# Designing a nanobody against a MoaD/ThiS family protein

The target is a MoaD/ThiS family protein from Methanomicrobiaceae, possibly a single domain of it.

Target sequence: MPGLRPSACDDGGDQSMKIHIRAFARFREDFGERTDLTVPDACTLPDALRELTALKGHPETLFDDDGAVKDFVLVMVGGERLAPEDRHARLLAEGDEIVIYPPVSGG

Starting nanobody, numbered sequentially along the chain: QVQLVESGGGLVQPGGRLRLSCAASGFTSPILIMQWYRQSPGTERELVAAIILAFGPTDYGDSVKGRFTISRDNAKTTVYLEMNSLKPEDTATYYCSAHVKLTDYWGRGTQVTVSS

Co-folded model of the target and the binder:
Amino acid sequence: MPGLRPSACDDGGDQSMKIHIRAFARFREDFGERTDLTVPDACTLPDALRELTALKGHPETLFDDDGAVKDFVLVMVGGERLAPEDRHARLLAEGDEIVIYPPVSGG
Amino acid sequence: QVQLVESGGGLVQPGGRLRLSCAASGFTSPILIMQWYRQSPGTERELVAAIILAFGPTDYGDSVKGRFTISRDNAKTTVYLEMNSLKPEDTATYYCSAHVKLTDYWGRGTQVTVSS
Repeated sequence: MPGLRPSACDDGGDQSMKIHIRAFARFREDFGERTDLTVPDACTLPDALRELTALKGHPETLFDDDGAVKDFVLVMVGGERLAPEDRHARLLAEGDEIVIYPPVSGG
Repeated sequence: QVQLVESGGGLVQPGGRLRLSCAASGFTSPILIMQWYRQSPGTERELVAAIILAFGPTDYGDSVKGRFTISRDNAKTTVYLEMNSLKPEDTATYYCSAHVKLTDYWGRGTQVTVSS
């Protein structure tokens, strides 16, 4: 059976890169403060976050029912905030740092 | 010459308050996150408070939530930790940290001692 997994990053491909995830608040509790991932060169932001949840659990914490990263999660890549509409196809680069922060509650 | 300089530590009685400051200088890349950690002898460093400098969201350790407040100055070069209702358990060396991309920079720490 062919092992095509376009949404999941796997370090069994041709070229790979290292990326870093920094999690805050309750995300720190669920995913750990810092996680290093080795991902394929064509890995997107959502794919990297999917790999994080595959390793650490809690996919419902980051993803909505449609499989997209929840709009109200704060996501930064390389120090730049990514608006929800820019996340779906955002390609990552070697050494990128993804910062995730849960929504700031009104209470 | 990257520097993080903590100040404001000292000896205070239980129930008292202190305000720690951390002044950042010499950074050529934007600081993304400023943080306070603390460590008592024989323990691991624990997160006290953090702030994402550009946008303002904060994070607090459970033991200090509601008692401590992290804030930043308008220039985003100094962060503060306002510590209220201090307890003996808060006795520790408090370290300022600046997160720049993949690198954490650390200050030397400032001692806070809460004792009668």

All structures and binding outcomes here are computed predictions, not measurements.

## Design 1: K101R and D104R

Problem. In the binder's CDR3, K101 grazes target E97 and D104 forms a salt bridge with target R34. Is the K101R/D104R design predicted to bind more tightly or more loosely than its parent, the starting nanobody?

Solution. Much more loosely, and no reliable pose emerges. D104R plausibly turns attraction to R34 into repulsion, though the mutations are not tested separately. The parent stays.

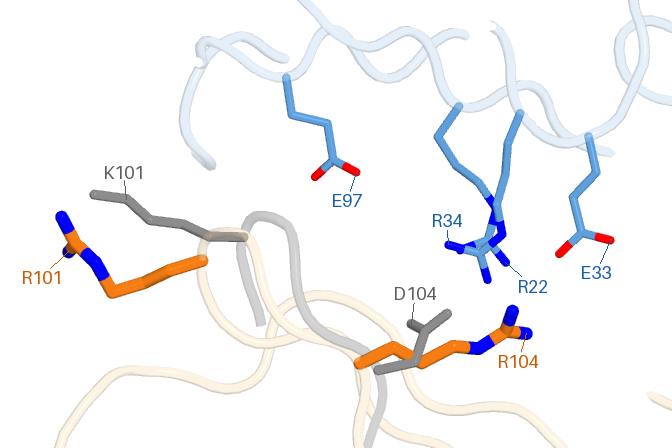
D104R and K101R overlaid on the parent's pose near target R22, E33, R34 and E97, with old side chains gray, new ones orange and target residues blue. These views use one predicted model apiece and draw its polar contacts as dashes; the description keeps to bonds found in a majority of the models.

## Design 2: I33E and D59F

Problem. Binder I33 (CDR1) rests against target F24, and binder D59 (CDR2) against target A25. Do I33E and D59F give the target a stronger predicted partner?

Solution. No, a weaker one, with an uncertain placement. A charge beside the F24 ring could be costly, as could a bulky ring replacing aspartate. Neither mutation is kept.

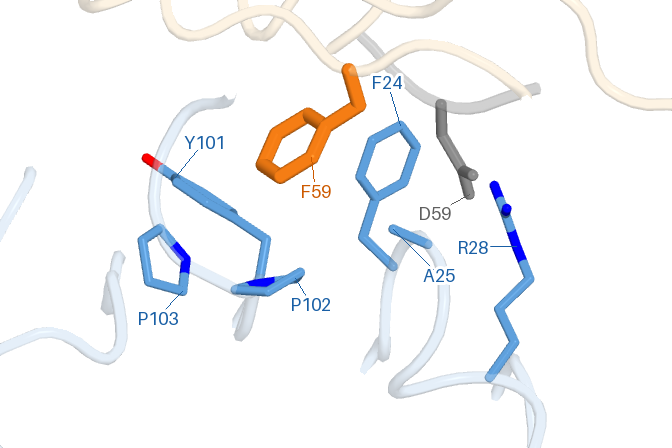
D59F with target F24, A25, R28 and Y101.

## Design 3: L102V

Problem. Binder L102 (CDR3) lies against target H20 and E97. With L102V, would you expect stronger or weaker binding?

Solution. Stronger, in the prediction. Valine keeps both contacts, and binder I52 gains one with target F24. A shorter hydrophobic side chain may let the nanobody settle more closely. This design becomes the parent.

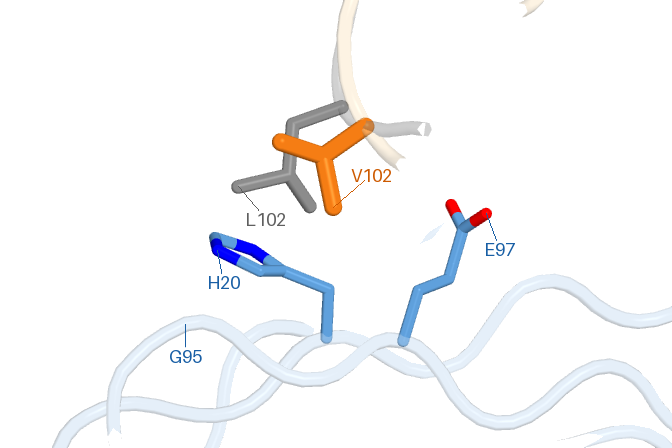
L102V with target H20, G95 and E97.

## Design 4: P57G and H99V

Problem. Binder P57 (CDR2) touches target Y101, while binder H99 (CDR3) lies against target E97 and hydrogen-bonds to it. Are P57G and H99V together harmful or helpful to predicted binding?

Solution. Very harmful, apparently, and the model finds no dependable pose. Valine's side chain cannot hydrogen-bond, and glycine may loosen CDR2, so either could be responsible. Both are dropped.

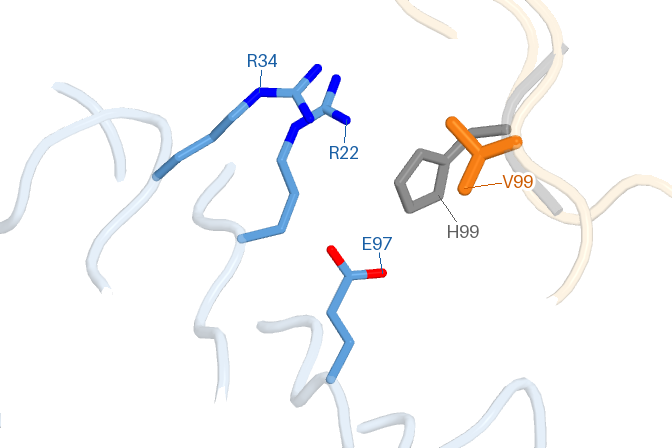
H99V overlaid on the parent's pose near target R22, R34 and E97.

## Design 5: I52S

Problem. Binder I52 (CDR2) contacts the rings of target F24 and Y101. Does I52S send predicted binding up, down or nowhere?

Solution. Far down, with no trustworthy pose. Small, polar serine probably leaves this aromatic patch poorly covered. I52 stays.

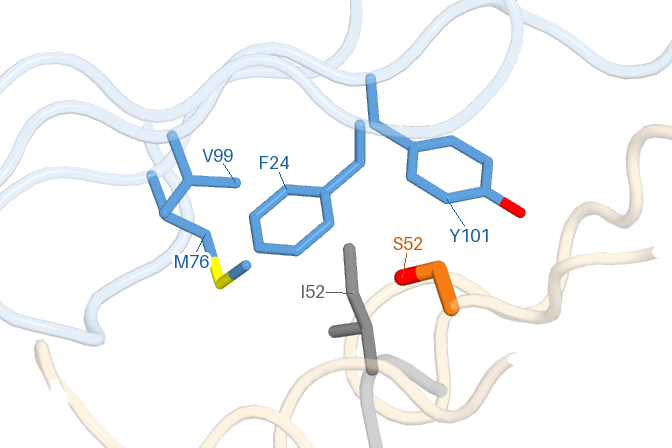
I52S with target F24, M76, V99 and Y101.

## Design 6: Q35I and I52L

Problem. Binder Q35 (CDR1) hydrogen-bonds to target R22, and binder I52 meets target F24 and Y101. Is the nanobody predicted to bind better with Q35I and I52L?

Solution. No, worse. L52 keeps both aromatic contacts, while I35 trades the hydrogen bond for contact with F24. Target R22 gains a hydrogen bond from binder H99 and a salt bridge with binder D104, but these apparently do not compensate. Losing glutamine or changing the shape at 52 could explain the decline. The parent stays.

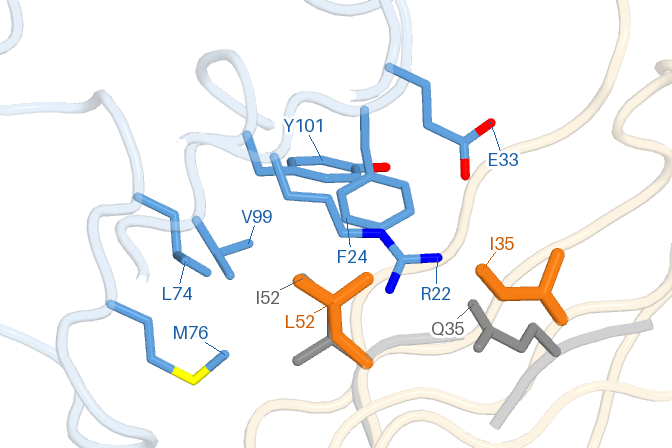
I52L and Q35I with target R22, F24 and Y101.

## Design 7: I33L and H99N

Problem. Binder I33 leans on target F24, and binder H99 hydrogen-bonds to target E97. Relative to the parent, is the I33L/H99N design a tighter or looser binder in the model?

Solution. Far looser, and it cannot be placed reliably. Leucine is still hydrophobic and asparagine can still hydrogen-bond, which suggests that exact shape matters at one or both positions. Neither is kept.

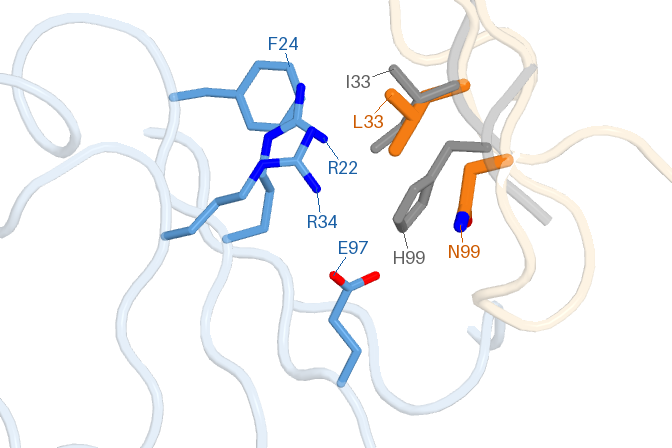
I33L and H99N overlaid on the parent's pose near target R22, F24, R34 and E97.

## Design 8: P57E and K101R

Problem. Binder P57 sits against target Y101, and binder K101 only brushes target E97. Do P57E and K101R make a stronger predicted partner for the target?

Solution. Yes, a stronger one. E57 keeps the Y101 contact and adds a hydrogen bond to the backbone of target V104, which proline cannot form. R101 lightly touches target G95, D96 and E97, and may suit that acidic patch. The credit cannot be divided, but K101R's presence here makes D104R the likelier culprit in design 1. Both mutations join the parent.

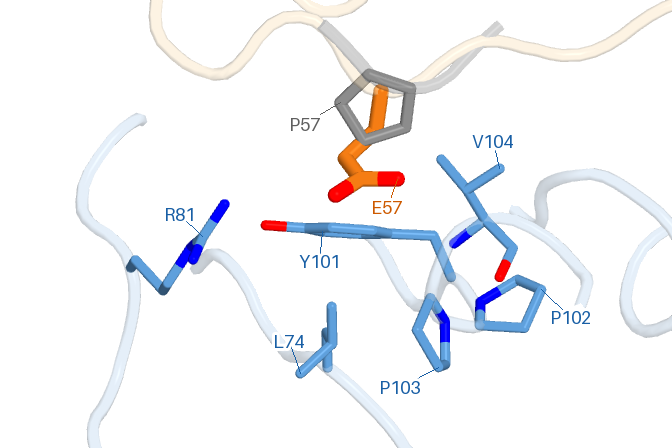
P57E with target L74, R81, Y101 and V104.

## Design 9: V102N

Problem. Binder V102 nestles against target H20 and E97. Would you expect V102N to strengthen or weaken binding?

Solution. The prediction is much weaker. N102 hydrogen-bonds to E97 through its backbone, but the snug side-chain contacts disappear. Since valine also beats leucine, this spot seems to prefer something compact and nonpolar. V102 stays.

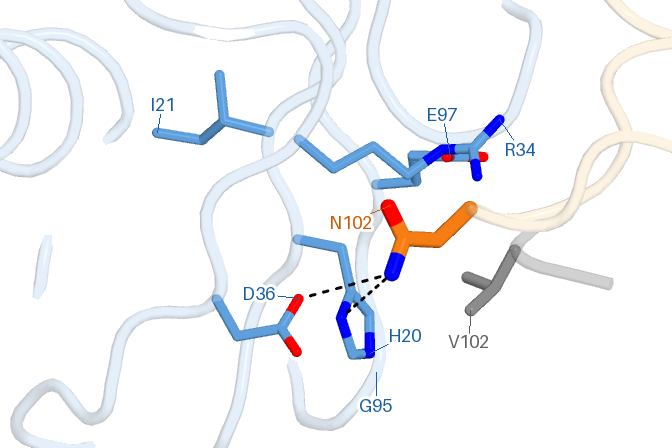
V102N with target H20, R34, G95 and E97.

## Design 10: I33F and H99I

Problem. Binder I33 now touches target R22 as well as F24, and binder H99 still bonds to target E97. Is the I33F/H99I pair predicted to harm or help?

Solution. It appears to harm greatly, leaving the pose unresolved. Phenylalanine may crowd the site, and isoleucine gives up the hydrogen bond. Every design that alters 33 or 99 has declined, though always with another mutation present. The parent stays.

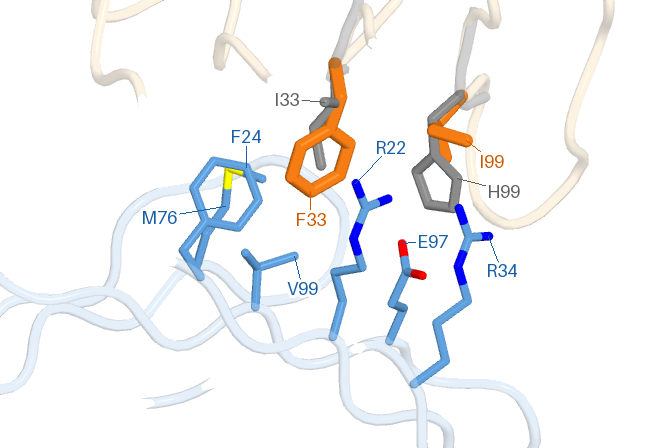
I33F and H99I overlaid on the parent's pose near target R22, F24, R34 and E97.

## Design 11: F55L

Problem. Binder F55 (CDR2) lies against target M76 and R81. Up, down or flat: what does F55L do to predicted binding?

Solution. Down. Leucine keeps M76 and reaches target Y101, but loses R81. A flat aromatic ring probably suits the arginine better than a branched chain does. F55 stays.

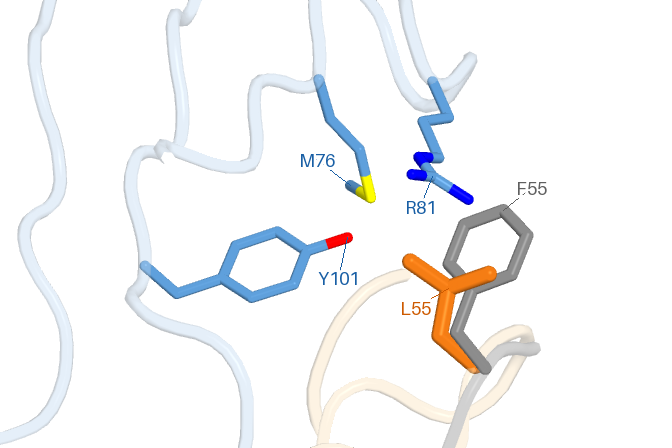
F55L with target M76, R81 and Y101.

## Design 12: I31V and A54V

Problem. Neither binder I31 (CDR1) nor binder A54 (CDR2) makes steady contact with the target. Does the modelled nanobody bind better with I31V and A54V?

Solution. Yes, better. V31 still makes no steady contact, but V54 reaches target M76. Binder L32 also gains M76, and binder F55 adds target V75 and Y101. Fuller coverage of this hydrophobic patch is the likely reason, although I31V may contribute indirectly. Both mutations join the parent.

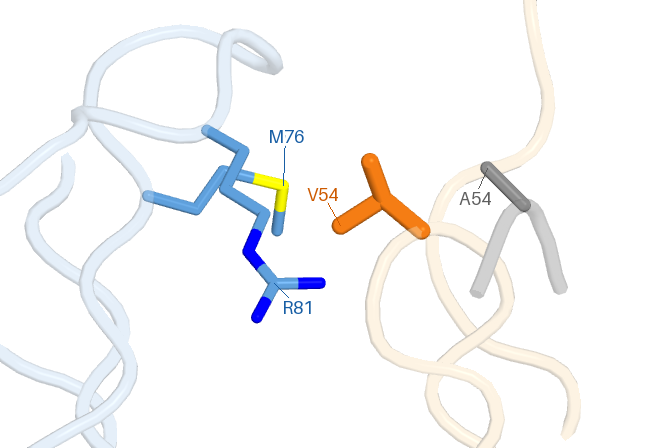
A54V with target M76 and R81.

## Design 13: F55V

Problem. Binder F55 now spans target L74, V75, M76, R81 and Y101. Is the F55V design predicted to bind more tightly or more loosely than the parent?

Solution. Much more loosely. Valine only skims L74 and is probably too short to cover the patch, so hydrophobicity alone seems insufficient. The mutation is dropped.

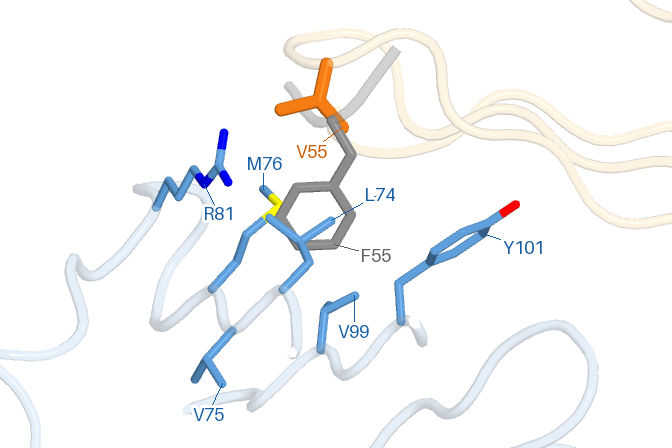
F55V with target L74, V75, M76, R81 and Y101.

## Design 14: F55K

Problem. Binder F55 covers the same surface, including target M76 and R81. Does F55K offer the target a stronger predicted partner?

Solution. No, a weaker one. Lysine loses the ring's contacts and brings a positive charge close to R81, and the pose shifts. Binder Q35 loses its hydrogen bond to target R22, as does binder Y37 with target E33 and R34. New contacts, from binder Q35 to target F24 and binder L47 to target A25, plus a salt bridge from binder E57 to R81, may soften the loss. F55 stays.

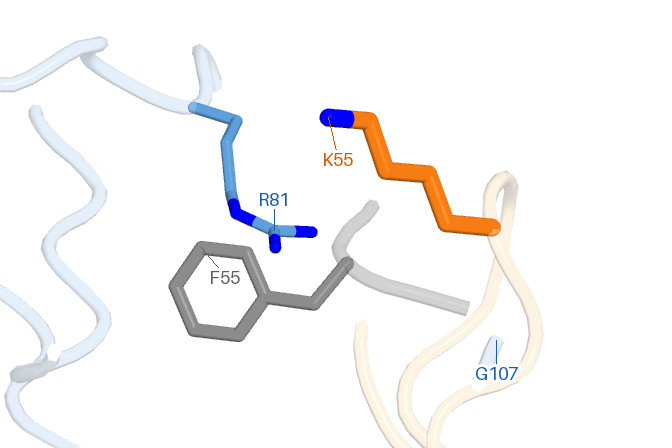
F55K near target R81 and G107, with the parent overlaid on the new pose.

## Design 15: I52W and F55Y

Problem. Binder I52 contacts target F24 and Y101, and binder F55 covers the adjoining patch around target M76. Would you expect I52W with F55Y to bind more strongly or more weakly?

Solution. Far more weakly, in the prediction, with no credible pose. Tryptophan may be too bulky, or tyrosine's hydroxyl may fit badly, and the pair cannot tell us which. Neither is kept.

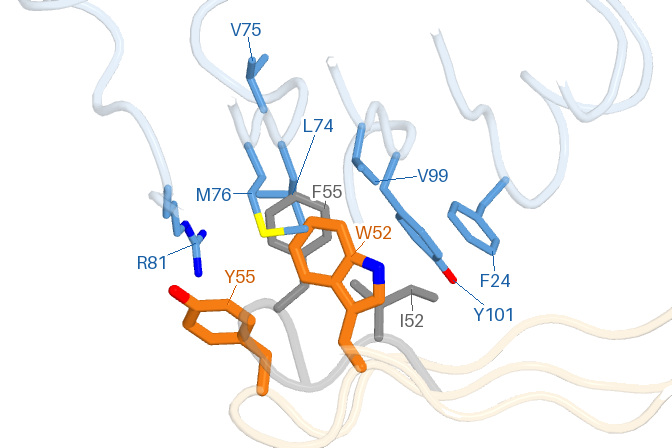
F55Y and I52W overlaid on the parent's pose near target F24, M76, R81 and Y101.

## Design 16: D59E

Problem. Binder D59 touches target F24 and A25, hydrogen-bonds to the A25 backbone and forms a salt bridge with target R28. Is D59E harmful or helpful to predicted binding?

Solution. Very harmful, apparently. Glutamate retains only the touch on A25. Binder L47 and the backbone of binder Y60 also lose R28, and binder A50 loses F24. The charge is unchanged, so the extra methylene probably displaces the carboxylate and unsettles its neighbours. D59 stays.

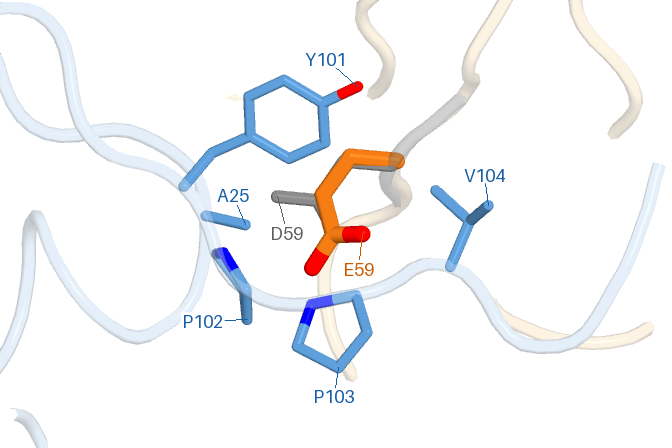
D59E near target A25, Y101 and V104, with the parent overlaid on the new pose.

## What the predictions favor

The best design is design 12, carrying I31V, A54V, P57E, K101R and L102V. It is predicted to bind far better than the starting nanobody, with a confidently modelled interface.

Final sequence: QVQLVESGGGLVQPGGRLRLSCAASGFTSPVLIMQWYRQSPGTERELVAAIILVFGETDYGDSVKGRFTISRDNAKTTVYLEMNSLKPEDTATYYCSAHVRVTDYWGRGTQVTVSS

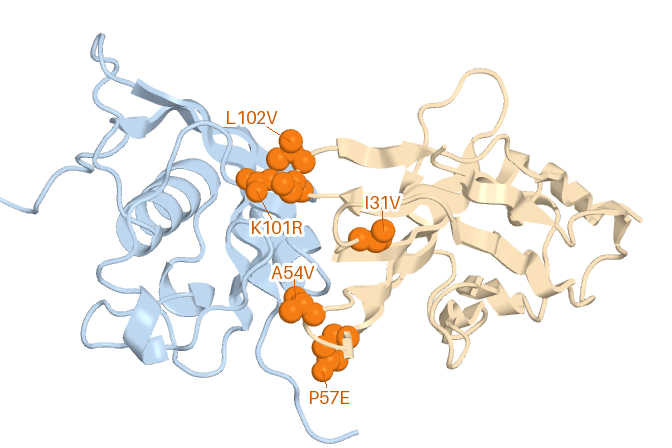
The whole final complex, with the target pale blue, the binder pale orange and side chains that differ from the start as orange spheres.

The predictions favor well-fitted hydrophobic coverage of target F24, M76 and Y101. In the binder, that means isoleucine at 52 and phenylalanine at 55, with support from L32, I33 and V54. A compact valine at binder 102 suits target H20 and E97.

Around this core, they favor precisely placed polar groups. The clearest is binder D59, short enough to engage both target R28 and the A25 backbone. Less firmly, since the evidence comes from paired mutations, they favor binder Q35 facing target R22, H99 facing E97 and D104 facing R34, along with the E57/R101 combination.

They disfavor a small polar residue at binder 52, smaller aliphatic or positive side chains at 55, a longer acid at 59, asparagine at 102 and probably a positive charge at 104.